# An antibody Fv against the helical face of a DUF3562 protein

The target was a DUF3562 domain-containing protein from Agromyces, and the sequence used may represent a single domain of it.

Target sequence: MNESEEERAVEEVADRLAERFPGVPRNHVEEVVNDVHLALDGHRIRDFVPVLVEHDARKRLRDEGIRPTHIGDPPDAPPAPPMLRAGKG

Starting Fv: VH: QVQLQQSGPRLVRPSQTLSLTCAISGDPITGGLSTWNWIRQSPSRGLEWLGYTYYSSSWSNDYAVSVKSRITVNPDTSRNQFTLQLNSVTPEDTALYYCARQWGFRGFQYWGQGTLVTVSS VL: QSALTQPASVSGSPGQSITISCTGTSSDIGNYNKVSWYQQHPDKAPKVLLYYVSKRASGVSSRFSGSKSGNTASLTISGLQAEDQADYHCSSTDSNGISVFGGGTKLTVL

Predicted complex (target, then binder):
């Protein structure tokens, strides 16, 4: 898979996830997809990258549905107010 | 491989509209995660980002505050190109104009060849 | 939009290391990691060296490295070569794709 083919496959991942998560702003879905993809720049076998991006981005978007402080870039995002904790566990 | 080819006039009179075109080969302009940008460069201001057009289900734009009232960036999917229109130009708009593509927040990896535009009376 | 501050010029001798700074605010560099660096030779378009603070673009030598601390990003060129004599620009891109550039730094190789 060459670089152009990988980019197109990742664009398709973003499209599918935006449809799967209609309550999430599309630019946020795209940001998550880009962040996950960037984390895989060192992955040796590039043919797996789009599948891994979809899996990891989908998981992250599902997890954010219960923790609103994870919108945008991780570790640089402003922390949520303390009162947003759901349930005791 | 993405390539960007610029065209447009190099001399524009004050108060007129500067119009430039950037033709894209190698990928469609409707490819996701891509912003299609205009950037200019002058000795006094260095590099200055002007704005982009972006396709994600529909077309959207963002522009630099300094030119927002005068700028339009338009896509043309049938010709796989995008244009810059900058209205009401003054000699301070004299610059070397570039188009550029950014994919996935990986910086501007593809640039056009540059067009030196002179605004003079 | 906010300007990013770079030194106007830096110089070094072949084989030395040099560092170029790019200082902004929390709203462009401090809280975000979408910092890029560009090399520009005379009469040429800029060429991306680094993106996302420290990731090298394809084909870029490992002599170019990047880092960020607080509101300041840094480009380091090790093993300085004559061909490195050029202008260097930093940029920051926000989550909406809005970009700002630094004023540029002229590197002279002595």
């Amino acid at each position: 898979m060459n670089e152009s083919e990988e980019e197109r496959a990742v664009e398709e991942v973003a499209d599918r996830l935006a449809e799967r998560f209609p309550g999430v702003p599309r630019n946020h879905v795209e940001e998550v997809v880009n962040d996950v993809h960037l984390a895989l720049d060192g992955h040796r076998i590039r043919d797996f990258v789009p599948v891994l991006v979809e899996h990891d981005a989908r998981k992250r978007l599902r997890d954010e549905g219960i923790r609103p402080t994870h919108i945008g870039d991780p570790p640089d995002a402003p922390p949520a107010p303390p009162m947003l904790r759901a349930g005791k566990g | 491989q993405v390539q960007l080819q610029q065209s447009g006039p190099r001399l524009v009179r004050p108060s007129q509209t500067l119009s430039l075109t950037c033709a894209i080969s190698g990928d469609p302009i409707t490819g996701g995660l891509s912003t299609w940008n205009w950037i200019r460069q002058s000795p006094s201001r260095g590099l200055e980002w002007l704005g982009y057009t972006y396709y994600s289900s529909s077309w959207s734009n963002d522009y630099a505050v300094s030119v927002k009232s005068r700028i339009t960036v338009n896509p043309d999917t049938s010709r796989n190109q995008f244009t810059l229109q900058l209205n009401s130009v003054t000699p301070e708009d004299t610059a070397l104009y570039y188009c550029a593509r950014q994919w996935g927040f990986r910086g501007f990896q593809y640039w056009g060849q540059g067009t030196l535009v002179t605004v003079s009376s | 939009q906010s300007a990013l501050t770079q030194p106007a010029s830096v110089s070094g001798s072949p084989g030395q290391s040099i560092t170029i700074s790019c200082t902004g605010t929390s709203s462009d560099i401090g809280n975000y990691n979408k910092v890029s660096w560009y090399q520009q030779h005379p009469d040429k378009a800029p060429k991306v060296l680094l993106y996302y603070v420290s990731k090298r673009a394809s084909g870029v030598s490992s002599r170019f490295s990047g880092s960020k601390s607080g509101n300041t990003a840094s480009l380091t060129i090790s093993g300085l070569q004559a061909e490195d004599q050029a202008d260097y620009h930093c940029s920051s891109t926000d989550s909406n794709g809005i970009s700002v550039f630094g004023g540029g730094t002229k590197l002279t190789v002595l």

The site lay mostly on helices rich in acidic residues. One stretch presented E7, E11 and D15 alongside R8, V10 and A14. Another ran from R26 to L38 and included E30, E31 and D35. Loops supplied D41 and the segment from A86 to G89.

Binder residues are marked HC for the heavy chain or LC for the light chain and are numbered sequentially along each; unmarked residues belong to the target. All complexes were modeled, and every binding outcome was a prediction rather than a measurement. Each design was made from, and ranked against, the best so far, called the incumbent. The starting Fv held that role first, although it could not be placed reliably on the target.

## The heavy-chain loops

HC W103P, in CDR-H3, was computed to be unfavorable. Neither this design nor the starting Fv had a dependable pose, so contacts could not explain the result. Proline removes a large aromatic surface and constrains the backbone, and either effect might have harmed the loop. The tryptophan stayed.

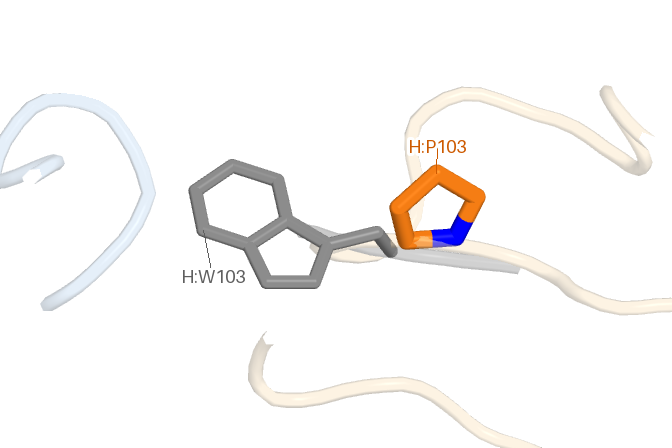
HC W103P, with the old binder laid onto the new pose and no target residue near enough to draw; close-ups show the old side chain in gray, the new in orange and target residues in blue. The close-ups each come from a single predicted structure, whose polar contacts are dashed; a bond that most other predictions lack is treated as absent in the text.

In CDR-H1, HC G32S was computed to be favorable. The complex now had a credible pose, in which the serine formed a hydrogen bond to D15. A hydroxyl is a natural partner for a carboxylate, and replacing glycine may also have steadied the loop. This design became the incumbent.

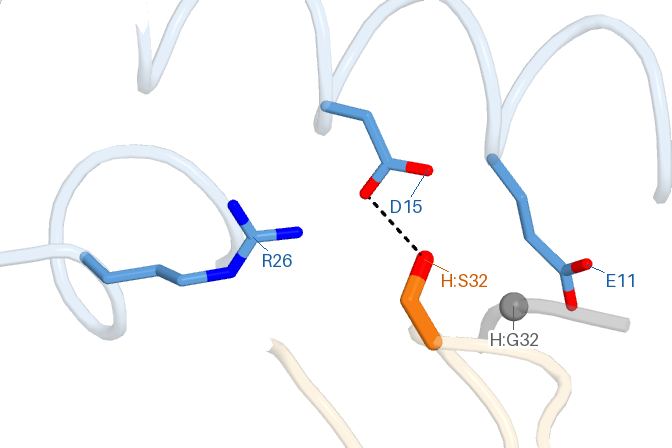
HC G32S beside target residues E11, D15 and R26.

## The second light-chain loop

The CDR-L2 edit LC Y52R was computed to be strongly unfavorable and was dropped. The tyrosine had rested against L38, whereas the arginine design could not be positioned with confidence. A flat ring probably covered the leucine better than a flexible, charged side chain could, even on a target this acidic.

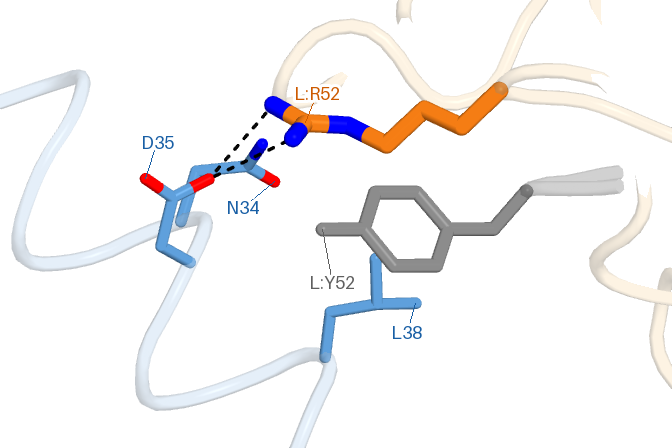
LC Y52R with target residues N34, D35 and L38.

Farther along the loop, LC A57P was computed to be neutral. Neither alanine nor proline made a persistent contact with the target, which suggested that a stiffer backbone was tolerated here but offered nothing. The incumbent was unchanged.

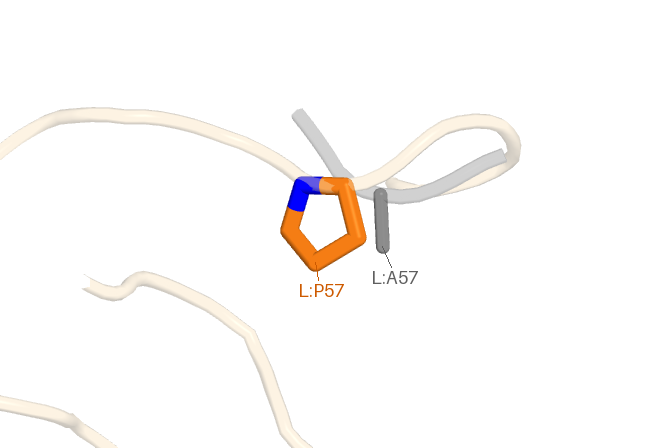
LC A57P, with no target residue close enough to be drawn.

## The heavy chain along the helices

HC L33T, in CDR-H1, was computed to be strongly unfavorable. The leucine had packed against V10, E11 and E30, spanning both helical stretches, and with threonine no reliable pose remained. Glutamate has a nonpolar stem beneath its charge, so these residues could offer a hydrophobic patch. The shorter, more polar threonine presumably filled it poorly, and leucine was retained.

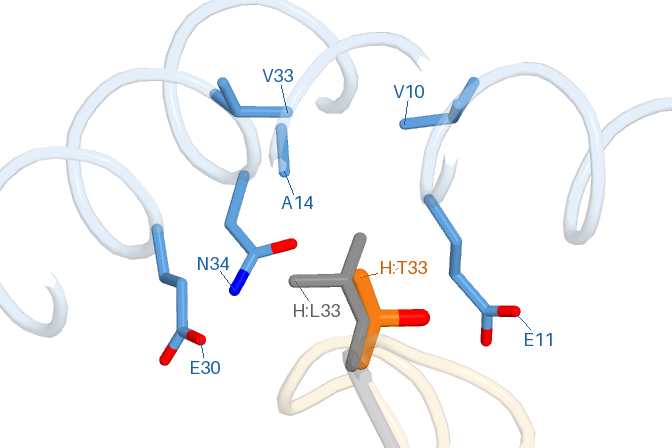
HC L33T laid onto the earlier design's pose, among target residues V10, E11, A14, E30, V33 and N34.

For HC Y54R, in CDR-H2, the computed effect was favorable. Tyrosine had only grazed N27 and E30, while arginine formed a salt bridge with E30. Elsewhere, LC N96 gained a hydrogen bond to N27. Turning a marginal contact into a charge pair was the likely benefit, and the edit joined HC G32S in the incumbent.

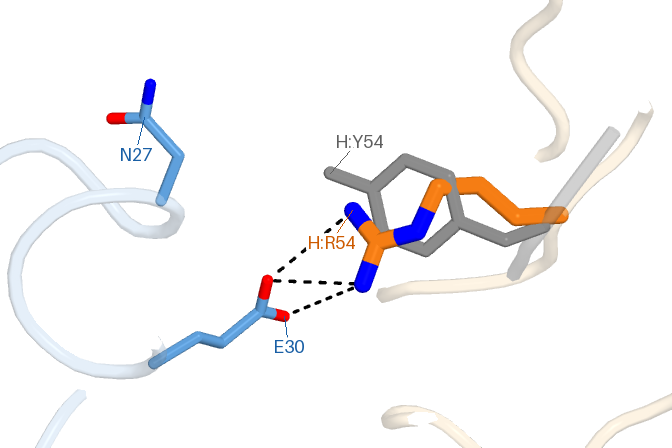
HC Y54R with target residues N27 and E30.

The CDR-H3 edit HC W103Y was computed to make little difference. Tryptophan had lain against E7, V10, E11 and H37 and hydrogen-bonded to E11. Tyrosine kept that packing except at V10, and bonded to the backbone of E7 instead. HC F105 gained packing on L38, while hydrogen bonds were lost from HC D27 to S4, HC R106 to H37 and LC N96 to N27. Another aromatic ring apparently sufficed, but the edit was not adopted.

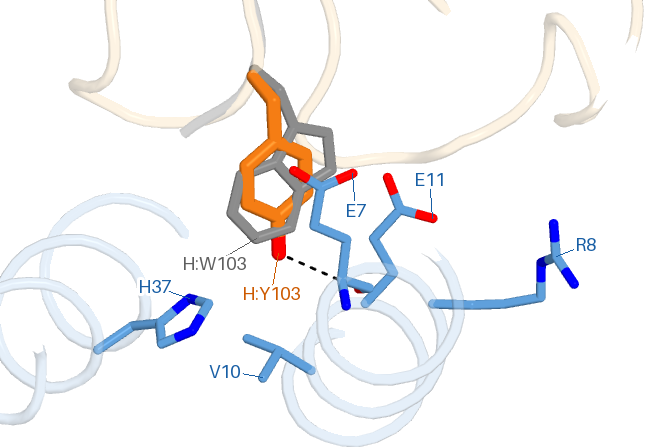
HC W103Y among target residues E7, R8, V10, E11 and H37.

Back in CDR-H1, HC S32L was computed to be unfavorable. In this incumbent the serine only brushed E11, D15, R26 and E30; leucine packed on E11 and D15, and the pose shifted. HC S57 came against R26, and LC K55 moved its packing from L38 to D41, but the hydrogen bonds from HC D27 to S4 and HC S56 to R26 disappeared. Nonpolar bulk beside the carboxylates probably suited the site less than a small hydroxyl, and serine stayed.

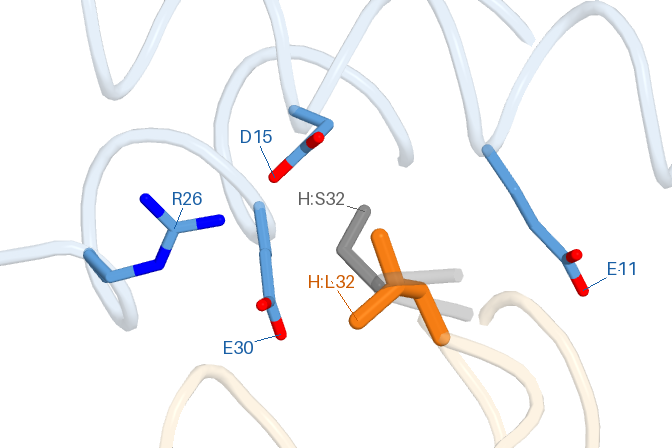
HC S32L with target residues E11, D15, R26 and E30.

## CDR-H3 and the neighboring light chain

A design carrying HC R106L was computed to be unfavorable and was set aside. This CDR-H3 arginine had hydrogen-bonded to H37, packed on L38 and formed a salt bridge with D41. Leucine preserved only the packing. LC K55 acquired a salt bridge to D41, which apparently did not make up for the combined loss of the arginine's polar contacts.

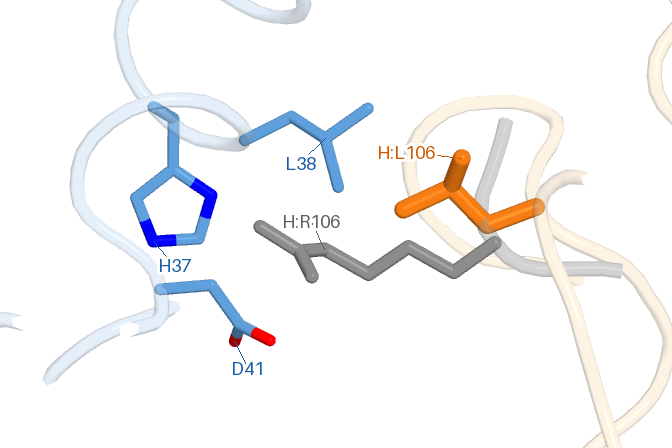
HC R106L with target residues H37, L38 and D41.

LC A57P, now made on the incumbent containing HC Y54R, was again computed to be neutral. This CDR-L2 position still had no lasting contact with the target in either form, and alanine remained.

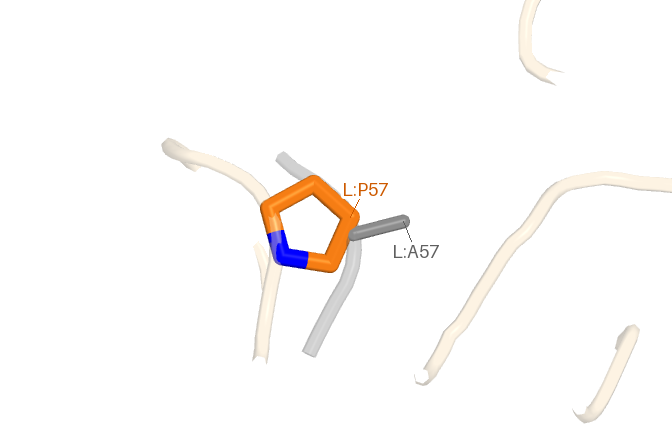
LC A57P in the HC Y54R background, with no target residue within drawing distance.

At the base of CDR-H3, HC R101S was computed to be strongly unfavorable. Arginine had formed a salt bridge with E7, despite lying near the like charge of R8. Serine made no stable contact, and the bridge from HC R106 to D41 was lost as well. The arginine, which was kept, may therefore have both paired with E7 and helped to position the rest of the loop.

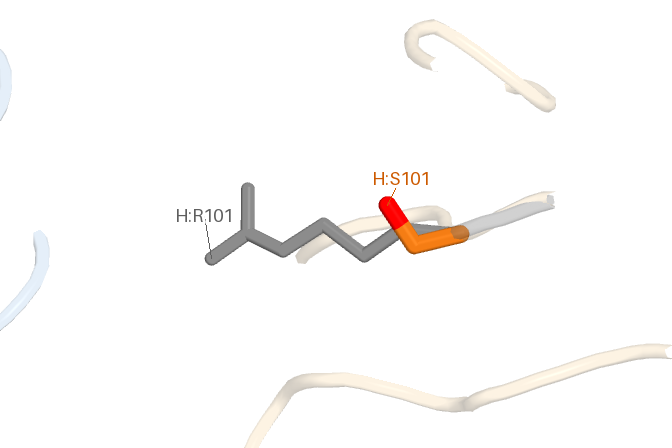
HC R101S, with the old binder laid onto the new pose and no target residue close enough to show.

The framework edit LC Y51M left predicted binding about the same. Tyrosine's hydrogen bond to D41 vanished, and methionine found no steady partner. LC K55 took over the D41 salt bridge from HC R106, which now hydrogen-bonded to the side chain and backbone of N34. HC L33 lost its packing on V10, and LC N96 its bond to N27. The gains and losses seemed to balance, and the incumbent stood.

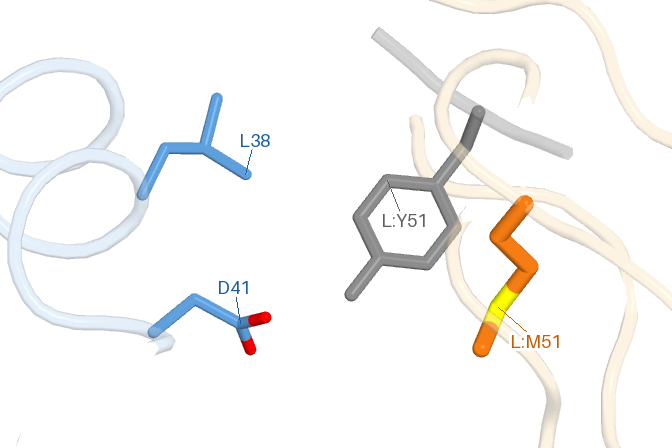
LC Y51M beside target residues L38 and D41.

## The surface around E11

HC L33H was computed to be strongly unfavorable and was not kept. The CDR-H1 leucine had packed on V10, E11 and E30, with its backbone hydrogen-bonded to E11; the histidine design had no trustworthy pose. Histidine has ample bulk but is flat and polar. Together with the threonine result, this suggested a need for aliphatic character as well as size.

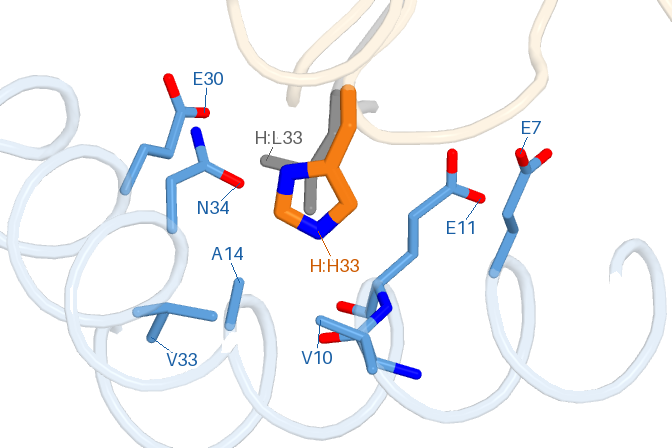
HC L33H laid onto the earlier design's pose, with target residues E7, V10, E11, A14, E30, V33 and N34.

With HC W103F in CDR-H3, the computed outcome was essentially unchanged. Phenylalanine packed on E7 and E11 but gave up V10, H37 and the hydrogen bond to E11, which gained a bond from the backbone of HC S32. Since tyrosine and phenylalanine were tolerated, whereas proline had been unfavorable in the starting Fv, an aromatic ring seemed to matter more than its identity. Tryptophan was retained.

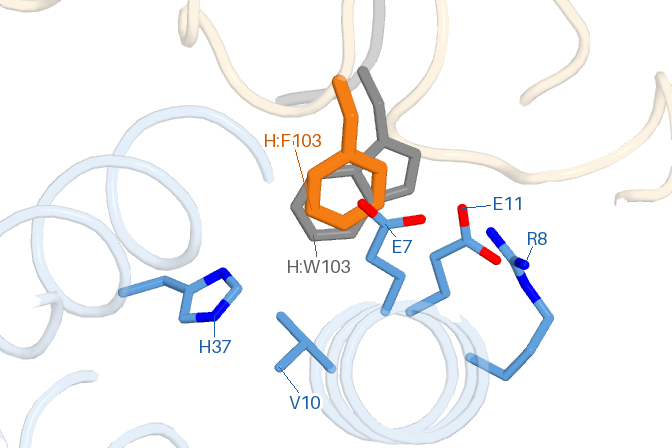
HC W103F among target residues E7, R8, V10, E11 and H37.

The CDR-H1 edit HC S34K was computed to be favorable. Serine had scarcely reached E11, whereas lysine formed a salt bridge with it, though close to the positive R8. The pose shifted: HC S32 bonded to the backbone of E11, HC L33 reached A14, and HC D27 lost both its bond to S4 and its proximity to the like-charged E7. The new charge pair and altered fit plausibly outweighed any repulsion from R8, and the edit was carried forward.

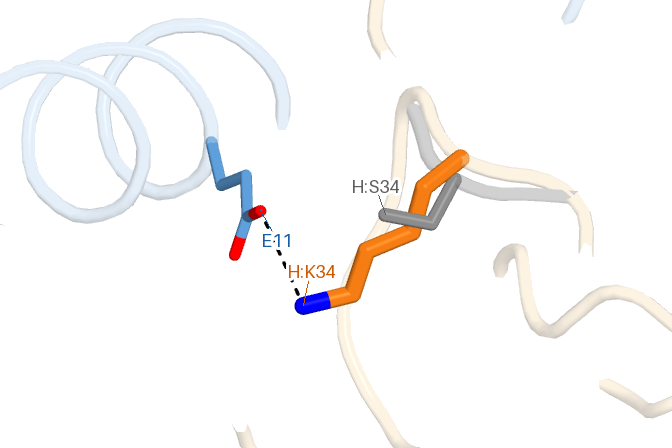
HC S34K with target residue E11, the old binder laid onto the new pose.

## The first loop of each chain

In CDR-L1, LC K34Y was computed to be favorable and entered the incumbent. Lysine had made no sustained contact. Tyrosine hydrogen-bonded to E31, D35 and the backbone of G87, and packed on A86 and G87. As the pose shifted, LC N33 settled against G87, LC K55 bonded to the backbone of L38, and HC D27 again approached the like charge of E7. The benefit probably came from a ring and hydroxyl able to engage the helix and the terminal loop together.

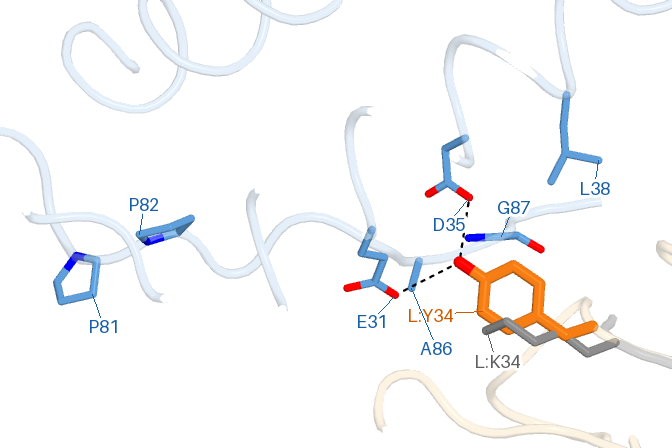
LC K34Y with target residues E31, D35, L38, P81, P82, A86 and G87.

HC L33V, in CDR-H1, was computed to be unfavorable. Leucine had by now covered V10, E11, A14 and E30, but valine reached only E11, and LC N33 and LC Y34 both lost their packing on G87. Valine preserved a pose where threonine and histidine had not, albeit in a different incumbent. It seemed suitably nonpolar but too short to span the helices, so leucine stayed.

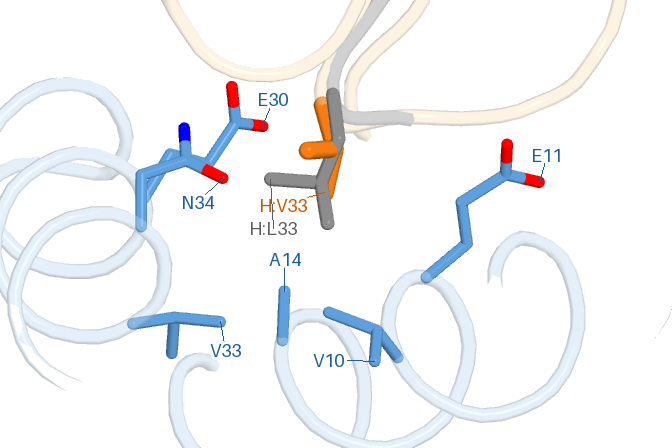
HC L33V among target residues V10, E11, A14, E30, V33 and N34.

## The assembled interface

The best design of the series combined HC G32S + HC S34K + HC Y54R + LC K34Y. It was computed to be far more favorable than the starting Fv, and its interface was predicted with confidence.

Final Fv: VH: QVQLQQSGPRLVRPSQTLSLTCAISGDPITGSLKTWNWIRQSPSRGLEWLGYTRYSSSWSNDYAVSVKSRITVNPDTSRNQFTLQLNSVTPEDTALYYCARQWGFRGFQYWGQGTLVTVSS VL: QSALTQPASVSGSPGQSITISCTGTSSDIGNYNYVSWYQQHPDKAPKVLLYYVSKRASGVSSRFSGSKSGNTASLTISGLQAEDQADYHCSSTDSNGISVFGGGTKLTVL

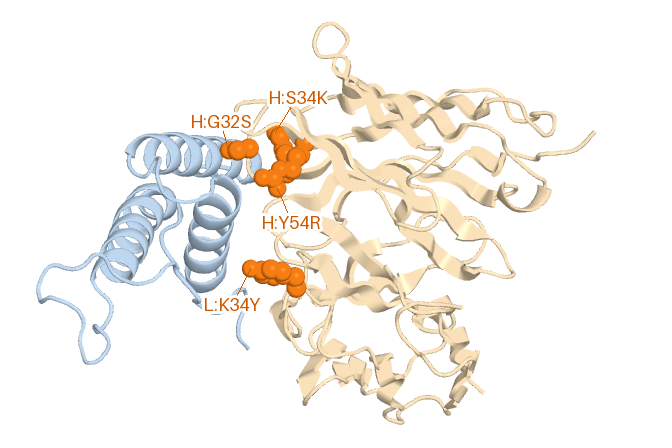
The whole final complex, with the target in pale blue, the binder in pale orange and the side chains that differ from the start as orange spheres.

The predictions favored long, positive side chains placed where they could reach particular carboxylates: HC R101 at E7, HC K34 at E11, HC R54 at E30 and HC R106 at D41, with the last also engaging H37 and L38. Charge alone was not enough, since tyrosine was preferred to arginine at LC 52, against L38, and to lysine at LC 34, between the helix and the terminal loop.

Among these charge pairs, the models favored close packing. HC 33 called for the nonpolar reach of leucine across V10, E11, A14 and E30, while HC 103 accepted tryptophan, tyrosine or phenylalanine. At HC 32, near E11 and D15, a small hydrogen-bonding side chain did better than glycine or leucine. The edits tried at LC 51 and LC 57 made little difference.

The changes to avoid, by these predictions, were a shorter or polar residue at HC 33, proline at HC 103, nonpolar bulk at HC 32, arginine at LC 52 and removal of the arginine at HC 101 or HC 106.